The site on this target, a CGCGG family rSAM-modified RiPP protein from Bacillales, posed a problem of mixed chemistry. Its strands and loops placed acidic and basic side chains beside aromatic and aliphatic ones, so an antibody Fv had to match charges while covering nonpolar surface. All structures and binding effects described here were computed, not measured, and remain predictions however plausible.

Target sequence: MHQDWSVDLEHNEYEYDKNLIIVDGIKAVEETAPGYYVNLVTASNFGNPDEYLTPLLIERFGKTIETKFIDQCGCGGYVLRVWKLK

Starting Fv: VH: EVQLLESGGGLVQPGGSLRLSCAASGFTDDDYYDSWVRQAPGKGLEWVSSIISSGDYTYYADSVKGRFTISRDNSKNTLYLQMNSLRAEDTAVYYCARKIRLDRETDEDEIVWGQGTTVTVSS VL: QAVLTQPASLSASPGASASLTCTLRSGISIHKQNVYWYQQKPGSPPQYLLRYFSDSDKQQGSGVPSRFSGSKDASANAGILLISGLQSEDEADYYCMIVQRTSWVFGGGTKLTVL

Modelled complex:
Amino acid sequence: MHQDWSVDLEHNEYEYDKNLIIVDGIKAVEETAPGYYVNLVTASNFGNPDEYLTPLLIERFGKTIETKFIDQCGCGGYVLRVWKLK
Amino acid sequence: EVQLLESGGGLVQPGGSLRLSCAASGFTDDDYYDSWVRQAPGKGLEWVSSIISSGDYTYYADSVKGRFTISRDNSKNTLYLQMNSLRAEDTAVYYCARKIRLDRETDEDEIVWGQGTTVTVSS
Amino acid sequence: QAVLTQPASLSASPGASASLTCTLRSGISIHKQNVYWYQQKPGSPPQYLLRYFSDSDKQQGSGVPSRFSGSKDASANAGILLISGLQSEDEADYYCMIVQRTSWVFGGGTKLTVL
Repeated sequence: MHQDWSVDLEHNEYEYDKNLIIVDGIKAVEETAPGYYVNLVTASNFGNPDEYLTPLLIERFGKTIETKFIDQCGCGGYVLRVWKLK
Repeated sequence: EVQLLESGGGLVQPGGSLRLSCAASGFTDDDYYDSWVRQAPGKGLEWVSSIISSGDYTYYADSVKGRFTISRDNSKNTLYLQMNSLRAEDTAVYYCARKIRLDRETDEDEIVWGQGTTVTVSS
Repeated sequence: QAVLTQPASLSASPGASASLTCTLRSGISIHKQNVYWYQQKPGSPPQYLLRYFSDSDKQQGSGVPSRFSGSKDASANAGILLISGLQSEDEADYYCMIVQRTSWVFGGGTKLTVL
């Protein structure tokens, strides 16, 4: 279980496979310790993850998470912060 | 006002044991986790161990794994570090620190440090 | 190789600015790290100064003067603590920290001297 951490979902296979971003994003949230968050850094070519990833995370985890879109980092990726509540 | 106060430091021979305590007062109920951080004389800060507020997850630096055990007693608002098989390189001031998540929307955190307690491992 | 590298010492004049660097080793991007900063005066415990992730996601510790600020230098893969309007009480050791998976990782610290 990880404490406040980040996962790279923006380079290599992630540039070409939005479904892989979703699958690995869900896995990163599962591996995040309750009371902490993960920054999901997503590939820029798929746009803001609030449009495609956030709804799926909420569907999967419900009220056990809170999400916040942070910004586009200097690396070019979009940063979605997901707090694991429970 | 919030406060952390360490105790239990002292002089011990190599191979010996000590238990450090960190009493917490003035904190309100929020998400937090507690850490032990040590500082050898004239050296920098070194993270030792962390525990989340529930006690369900513990984390250790490689240098102390198998020798040190972090724990908490929430009925006493106290954090512990059980130190066994002590070595000369464990000589340091030991601080407890608490990271409190004040507001998730603004990601507002506070990190509170104790005063430190001194452990000296010497023959 | 150390995960975080800080220069051992830095000197600056009162009223000037000091820029303290915290360089993350290659292979780990500073853009993806919360960078925490602490001040420690002789004989005292560390005190939390601030956290910086980005200009839109940063936080000043309680009671920390606004002349302390965080930033990042992408080309150097480094976090930066800027102290403007230096005062004699700013003379201290400064540590950066990141959370690496399950571990807190501190830099070696920079001794700031105000002359």

Residues were numbered sequentially along each chain, not by an antibody convention. Heavy and light denote the binder's chains, and each mutant was made from the best design so far, the template.

Heavy Ile52, which rested against target Tyr36, was changed to Trp. The swap was predicted to render the Fv less potent at binding. No reliable pose emerged, and the indole may have been too bulky for the space.

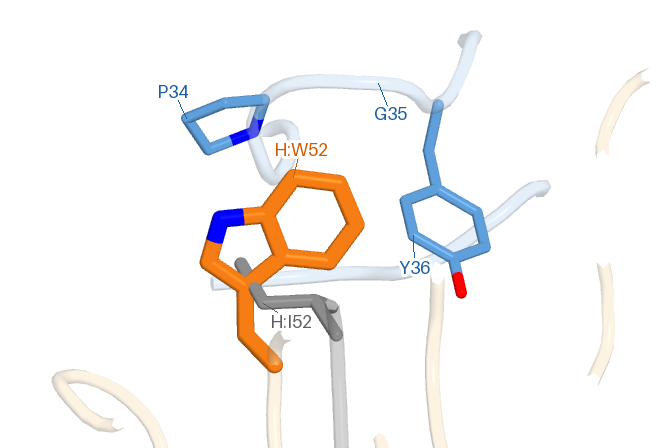
Heavy Ile52 to Trp near target Pro34, Gly35 and Tyr36, with the old side chain gray, the new one orange and target residues blue. Here and below, any dashes link polar atoms that lie close in one sampled model; the text follows the consensus of the predictions, so the two can differ.

Heavy Tyr59 to Phe altered a ring lying against target Gln3. This variant showed essentially unchanged predicted binding and was not kept. Phe touched target Met1, His2, Gln3 and Tyr36, suggesting that the ring sufficed without its hydroxyl.

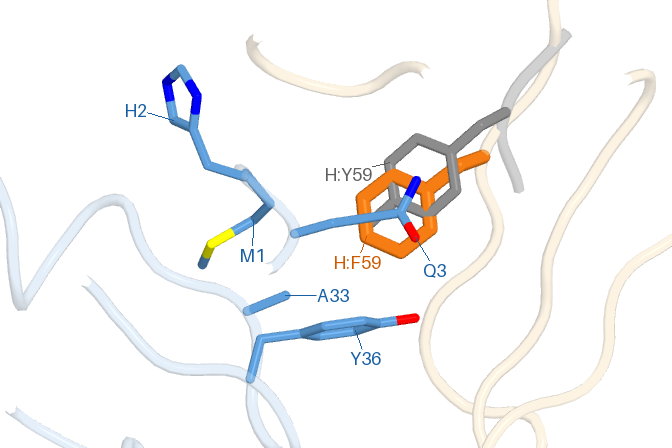
Heavy Tyr59 to Phe near target Met1, His2, Gln3 and Tyr36.

Heavy Ser50, which only grazed target Gln3, was changed to Lys. The mutant greatly underperformed the template in predicted binding. It could not be placed with confidence, perhaps because a long, charged side chain did not fit there.

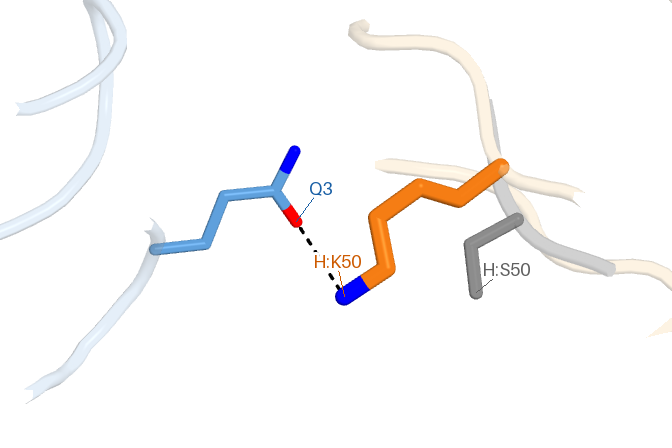
Heavy Ser50 to Lys near target Gln3.

Heavy Arg101 to Gln was paired with light Phe53 to Trp. The arginine had formed a salt bridge with target Asp4 and a hydrogen bond to the Gly35 backbone, while the phenylalanine covered target Val79. The modeled complex suggested no real change in binding, and the template stayed. Gln lay against target Trp83, and the new Trp against target Asn39 and Val79. Fresh packing and hydrogen bonds elsewhere may have offset the lost interactions.

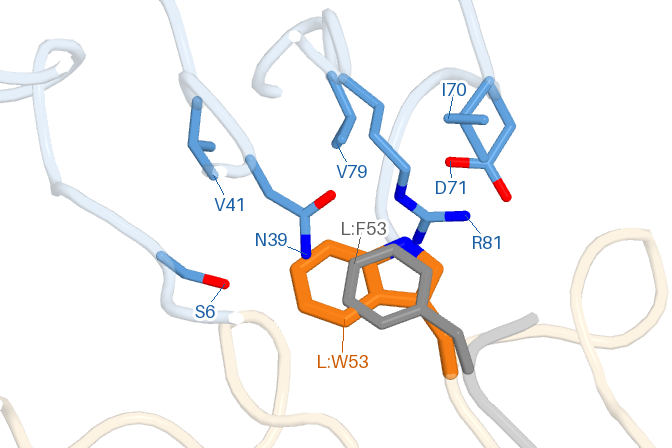
Light Phe53 to Trp near target Asn39, Asp71, Val79 and Arg81.

Heavy Tyr57 to Arg came with light Tyr36 to Phe. The heavy tyrosine had contacted target Met1 and Pro34, while the light one scarcely reached target Asp4. In comparison to the template, the mutant showed a large loss of predicted affinity. Its pose was uncertain. Lost aromatic packing at heavy 57 was a possible cause, but neither swap was tested alone.

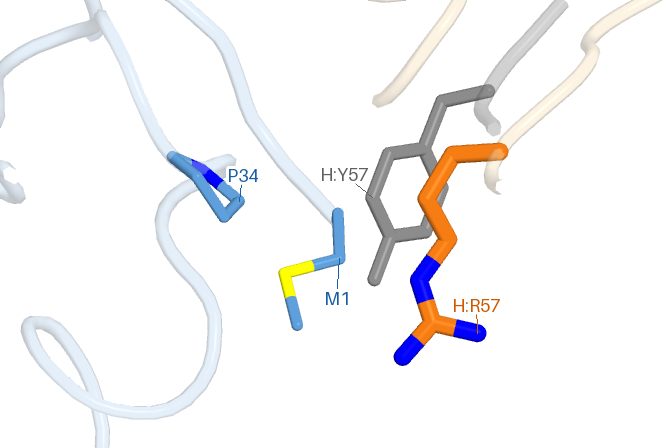
Heavy Tyr57 to Arg near target Met1 and Pro34.

Light Phe53 to Arg and light Val99 to Asn replaced, respectively, the ring on target Val79 and a side chain brushing target Gln3 and Asp4. When both were introduced, predicted binding improved, and the mutant became the template. Arg kept the Val79 contact and formed a salt bridge with target Asp71, despite the nearby positive charge of target Arg81. Asn hardly touched Asp4, so the bridge seemed the likelier cause, although the swaps were not separated.

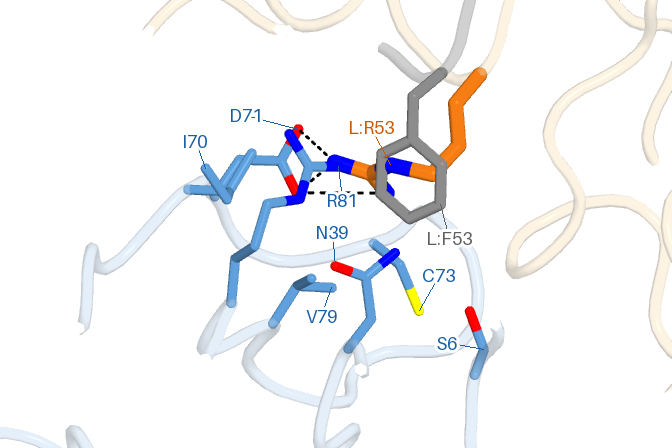
Light Phe53 to Arg near target Asp71, Val79 and Arg81.

Heavy Arg101 to Ile was combined with heavy Arg104 to Phe. In this template, the former arginine engaged target Asp4, Gly35 and Trp83, and the latter lay on target Trp83 and Leu85. The swaps rendered the Fv far less potent in modeled binding, and no dependable pose was found. Since Gln had been tolerated at heavy 101 in another pairing, losing the Asp4 bridge was probably not the whole explanation.

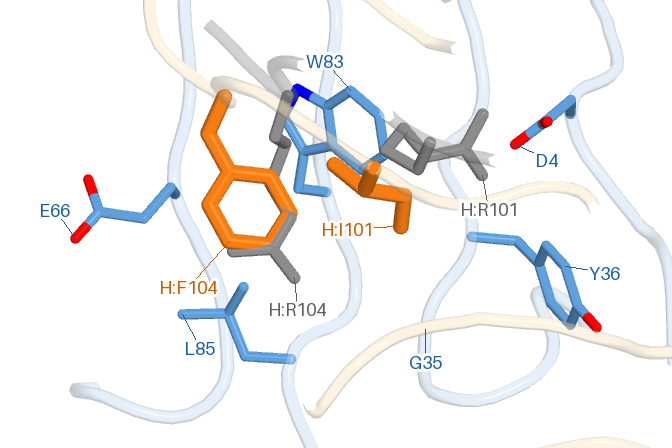
Heavy Arg101 to Ile and heavy Arg104 to Phe near target Asp4, Glu66, Trp83 and Leu85.

Light Arg53, which paired with target Asp71 and leaned on Val79, was changed to Lys. The variant showed much poorer predicted binding and gave no trustworthy pose. Positive charge alone appeared insufficient. Arg, Phe and Trp, all accommodated here, share a flat group that Lys lacks, which may suit this surface.

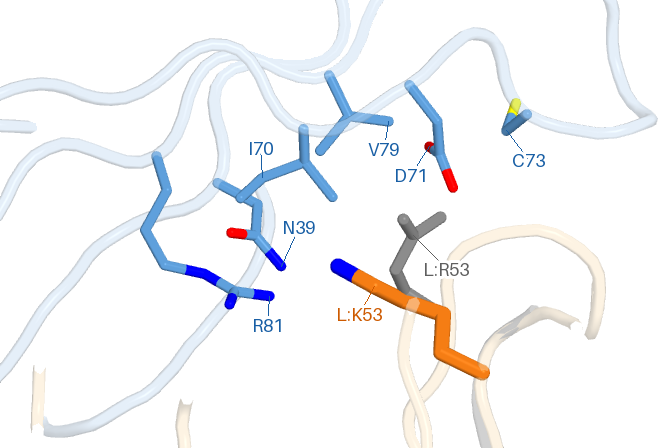
Light Arg53 to Lys, laid onto the template's pose, near target Asp71, Val79 and Arg81.

Heavy Tyr59 to Asp accompanied heavy Asp107 to Tyr. The tyrosine had touched target Gln3 and bonded to the Met1 backbone, while the aspartate bridged to target Arg81, bonded to Tyr37 and sat near the like-charged Asp4. The binder bearing both fell far short of the template in computed binding. Its placement was unresolved, and loss of either the ring or the salt bridge could have been responsible.

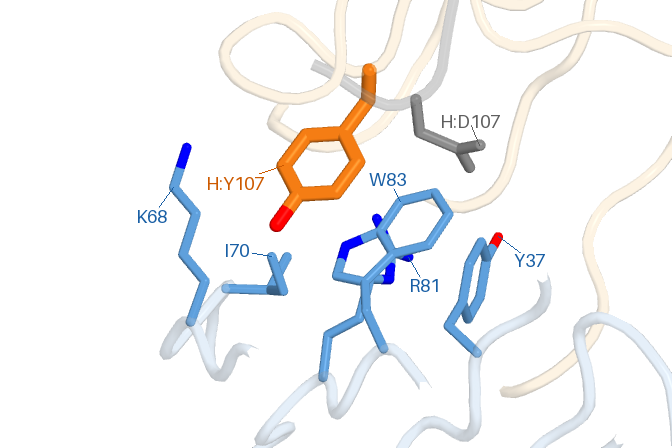
Heavy Asp107 to Tyr near target Tyr37, Lys68 and Arg81.

Light Ser56 to Asn was made with light Asp57 to Leu. The serine had hydrogen-bonded to target Asp71, and the aspartate had touched target Ile70 and paired with Arg81. Relative to the template, predicted affinity dropped sharply. No firm pose was available, but Leu cannot form a salt bridge, and Asn may have fitted poorly.

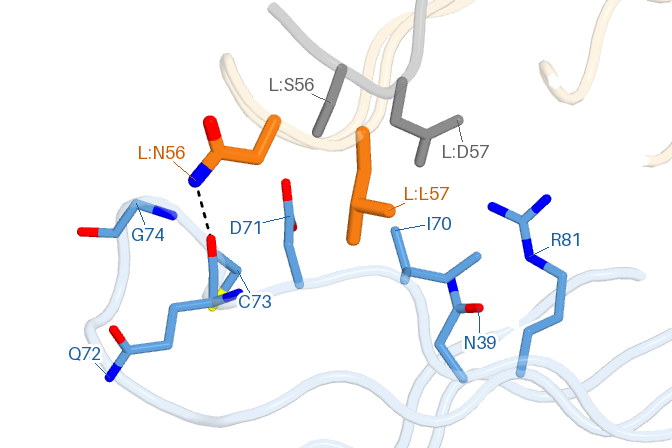
Light Ser56 to Asn and light Asp57 to Leu near target Ile70, Asp71 and Arg81.

Light Ser54, another hydrogen-bond partner of target Asp71, was changed to Arg. Modeling suggested that this loosened binding greatly, and it left the pose in doubt. Although opposite in charge to Asp71, Arg may have crowded a spot already close to light Arg53.

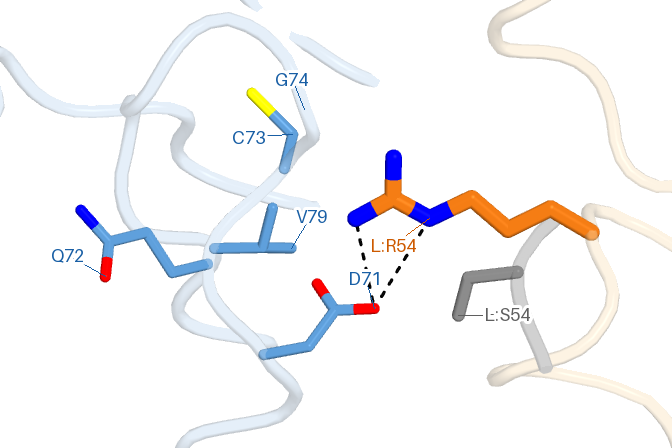
Light Ser54 to Arg near target Asp71, Gln72 and Cys73.

Light Ser56, bonded to target Asp71, was changed to Thr. With this swap, predicted binding was left essentially unchanged, and Ser was retained. Thr made the same hydrogen bond, suggesting that either small hydroxyl side chain served.

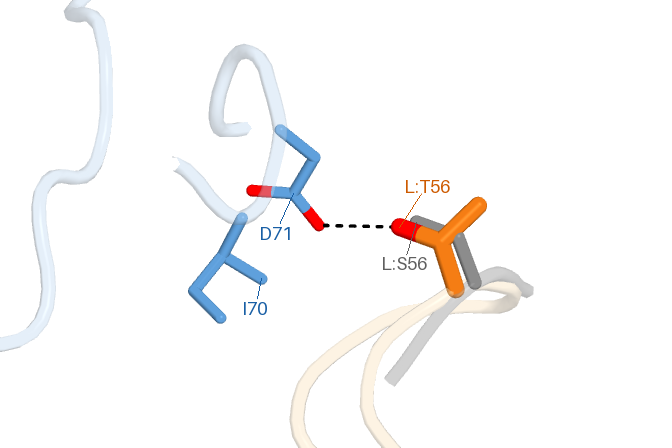
Light Ser56 to Thr near target Ile70 and Asp71.

Light Thr102, whose backbone hydrogen-bonded to target Gln3, was changed to Asp. The swap was predicted to make the Fv a more potent binder and was carried forward. Asp lay against target His2 and hydrogen-bonded to it. This carboxylate and imidazole pairing plausibly outweighed the bond lost between heavy Arg101 and target Gly35.

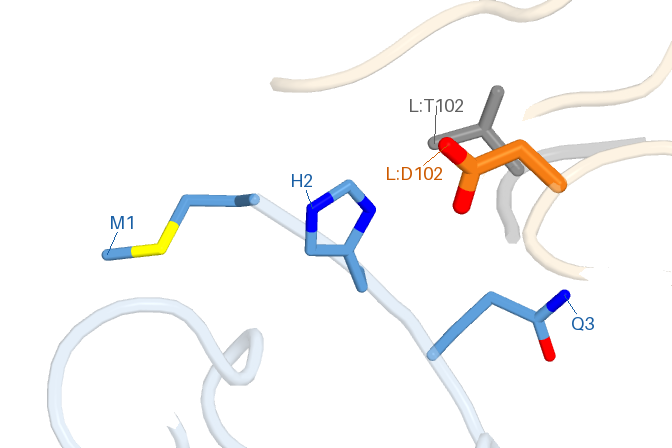
Light Thr102 to Asp near target Met1, His2 and Gln3.

Light Arg101, which hydrogen-bonded to target His2 in the new template, was changed to Glu. The variant showed better predicted binding and became the template. Glu made no persistent contact with the target, so the contacts did not explain the gain.

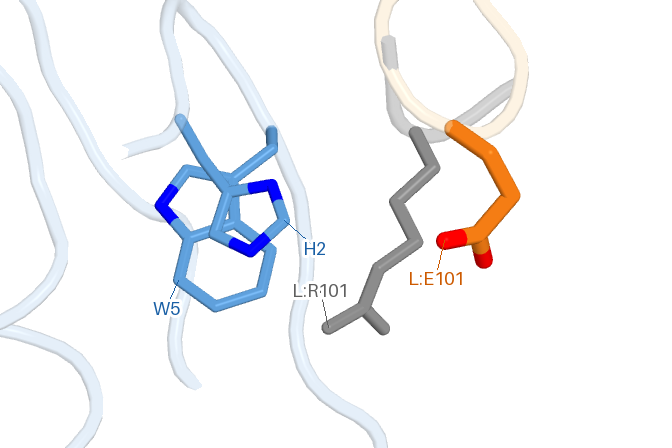
Light Arg101 to Glu near target His2 and Trp5.

Light Lys32, which formed a salt bridge with target Asp8 and touched Val41, was changed to Leu. The mutant underperformed the template in predicted binding. Leu kept the Val41 contact and made a backbone hydrogen bond to target Ser6, but heavy Ser53 lost its bond to target Tyr36. The missing charge pair was the likely cost.

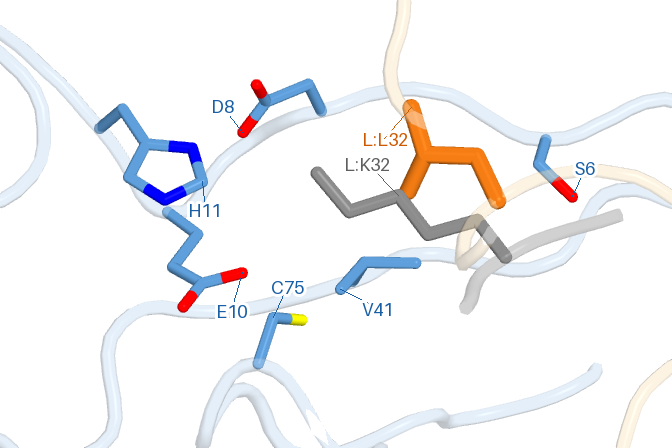
Light Lys32 to Leu near target Ser6, Asp8 and Val41.

The best design carried light Phe53 to Arg, Val99 to Asn, Arg101 to Glu and Thr102 to Asp, with the heavy chain unchanged. Its predicted binding was far better than that of the starting Fv, and its interface was modeled with moderate confidence.

Final Fv: VH: EVQLLESGGGLVQPGGSLRLSCAASGFTDDDYYDSWVRQAPGKGLEWVSSIISSGDYTYYADSVKGRFTISRDNSKNTLYLQMNSLRAEDTAVYYCARKIRLDRETDEDEIVWGQGTTVTVSS VL: QAVLTQPASLSASPGASASLTCTLRSGISIHKQNVYWYQQKPGSPPQYLLRYRSDSDKQQGSGVPSRFSGSKDASANAGILLISGLQSEDEADYYCMINQEDSWVFGGGTKLTVL

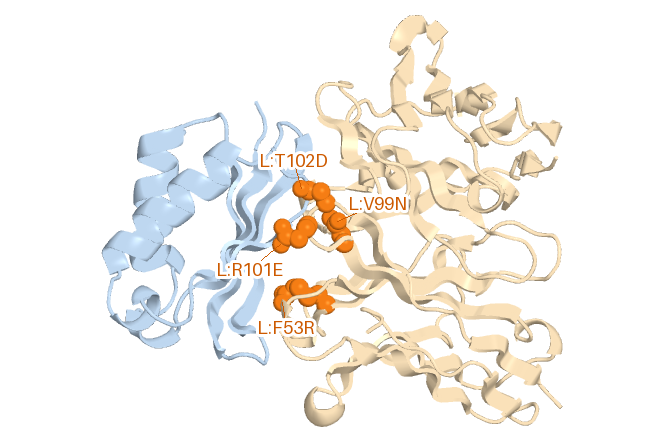
The final complex, with the target pale blue, the binder pale orange and side chains that differ from the start as orange spheres.

Overall, the predictions favored a polar network around target Asp71 and Arg81: Arg at light 53, small hydroxyl side chains at light 54 and 56, and probably Asp at light 57 and heavy 107. They also favored Lys at light 32 facing target Asp8, Asp at light 102 facing target His2 and, for unclear reasons, Glu at light 101. Heavy Ile52 and aromatic rings at heavy 57 and 59 covered target Tyr36 and the N-terminus, while heavy Lys99, Arg101 and Arg104 paired with target Asp4 or Glu66. The predictions disfavored larger side chains at heavy 50, heavy 52 and light 54, Lys at light 53, and mutants that traded salt-bridging residues for hydrophobic ones.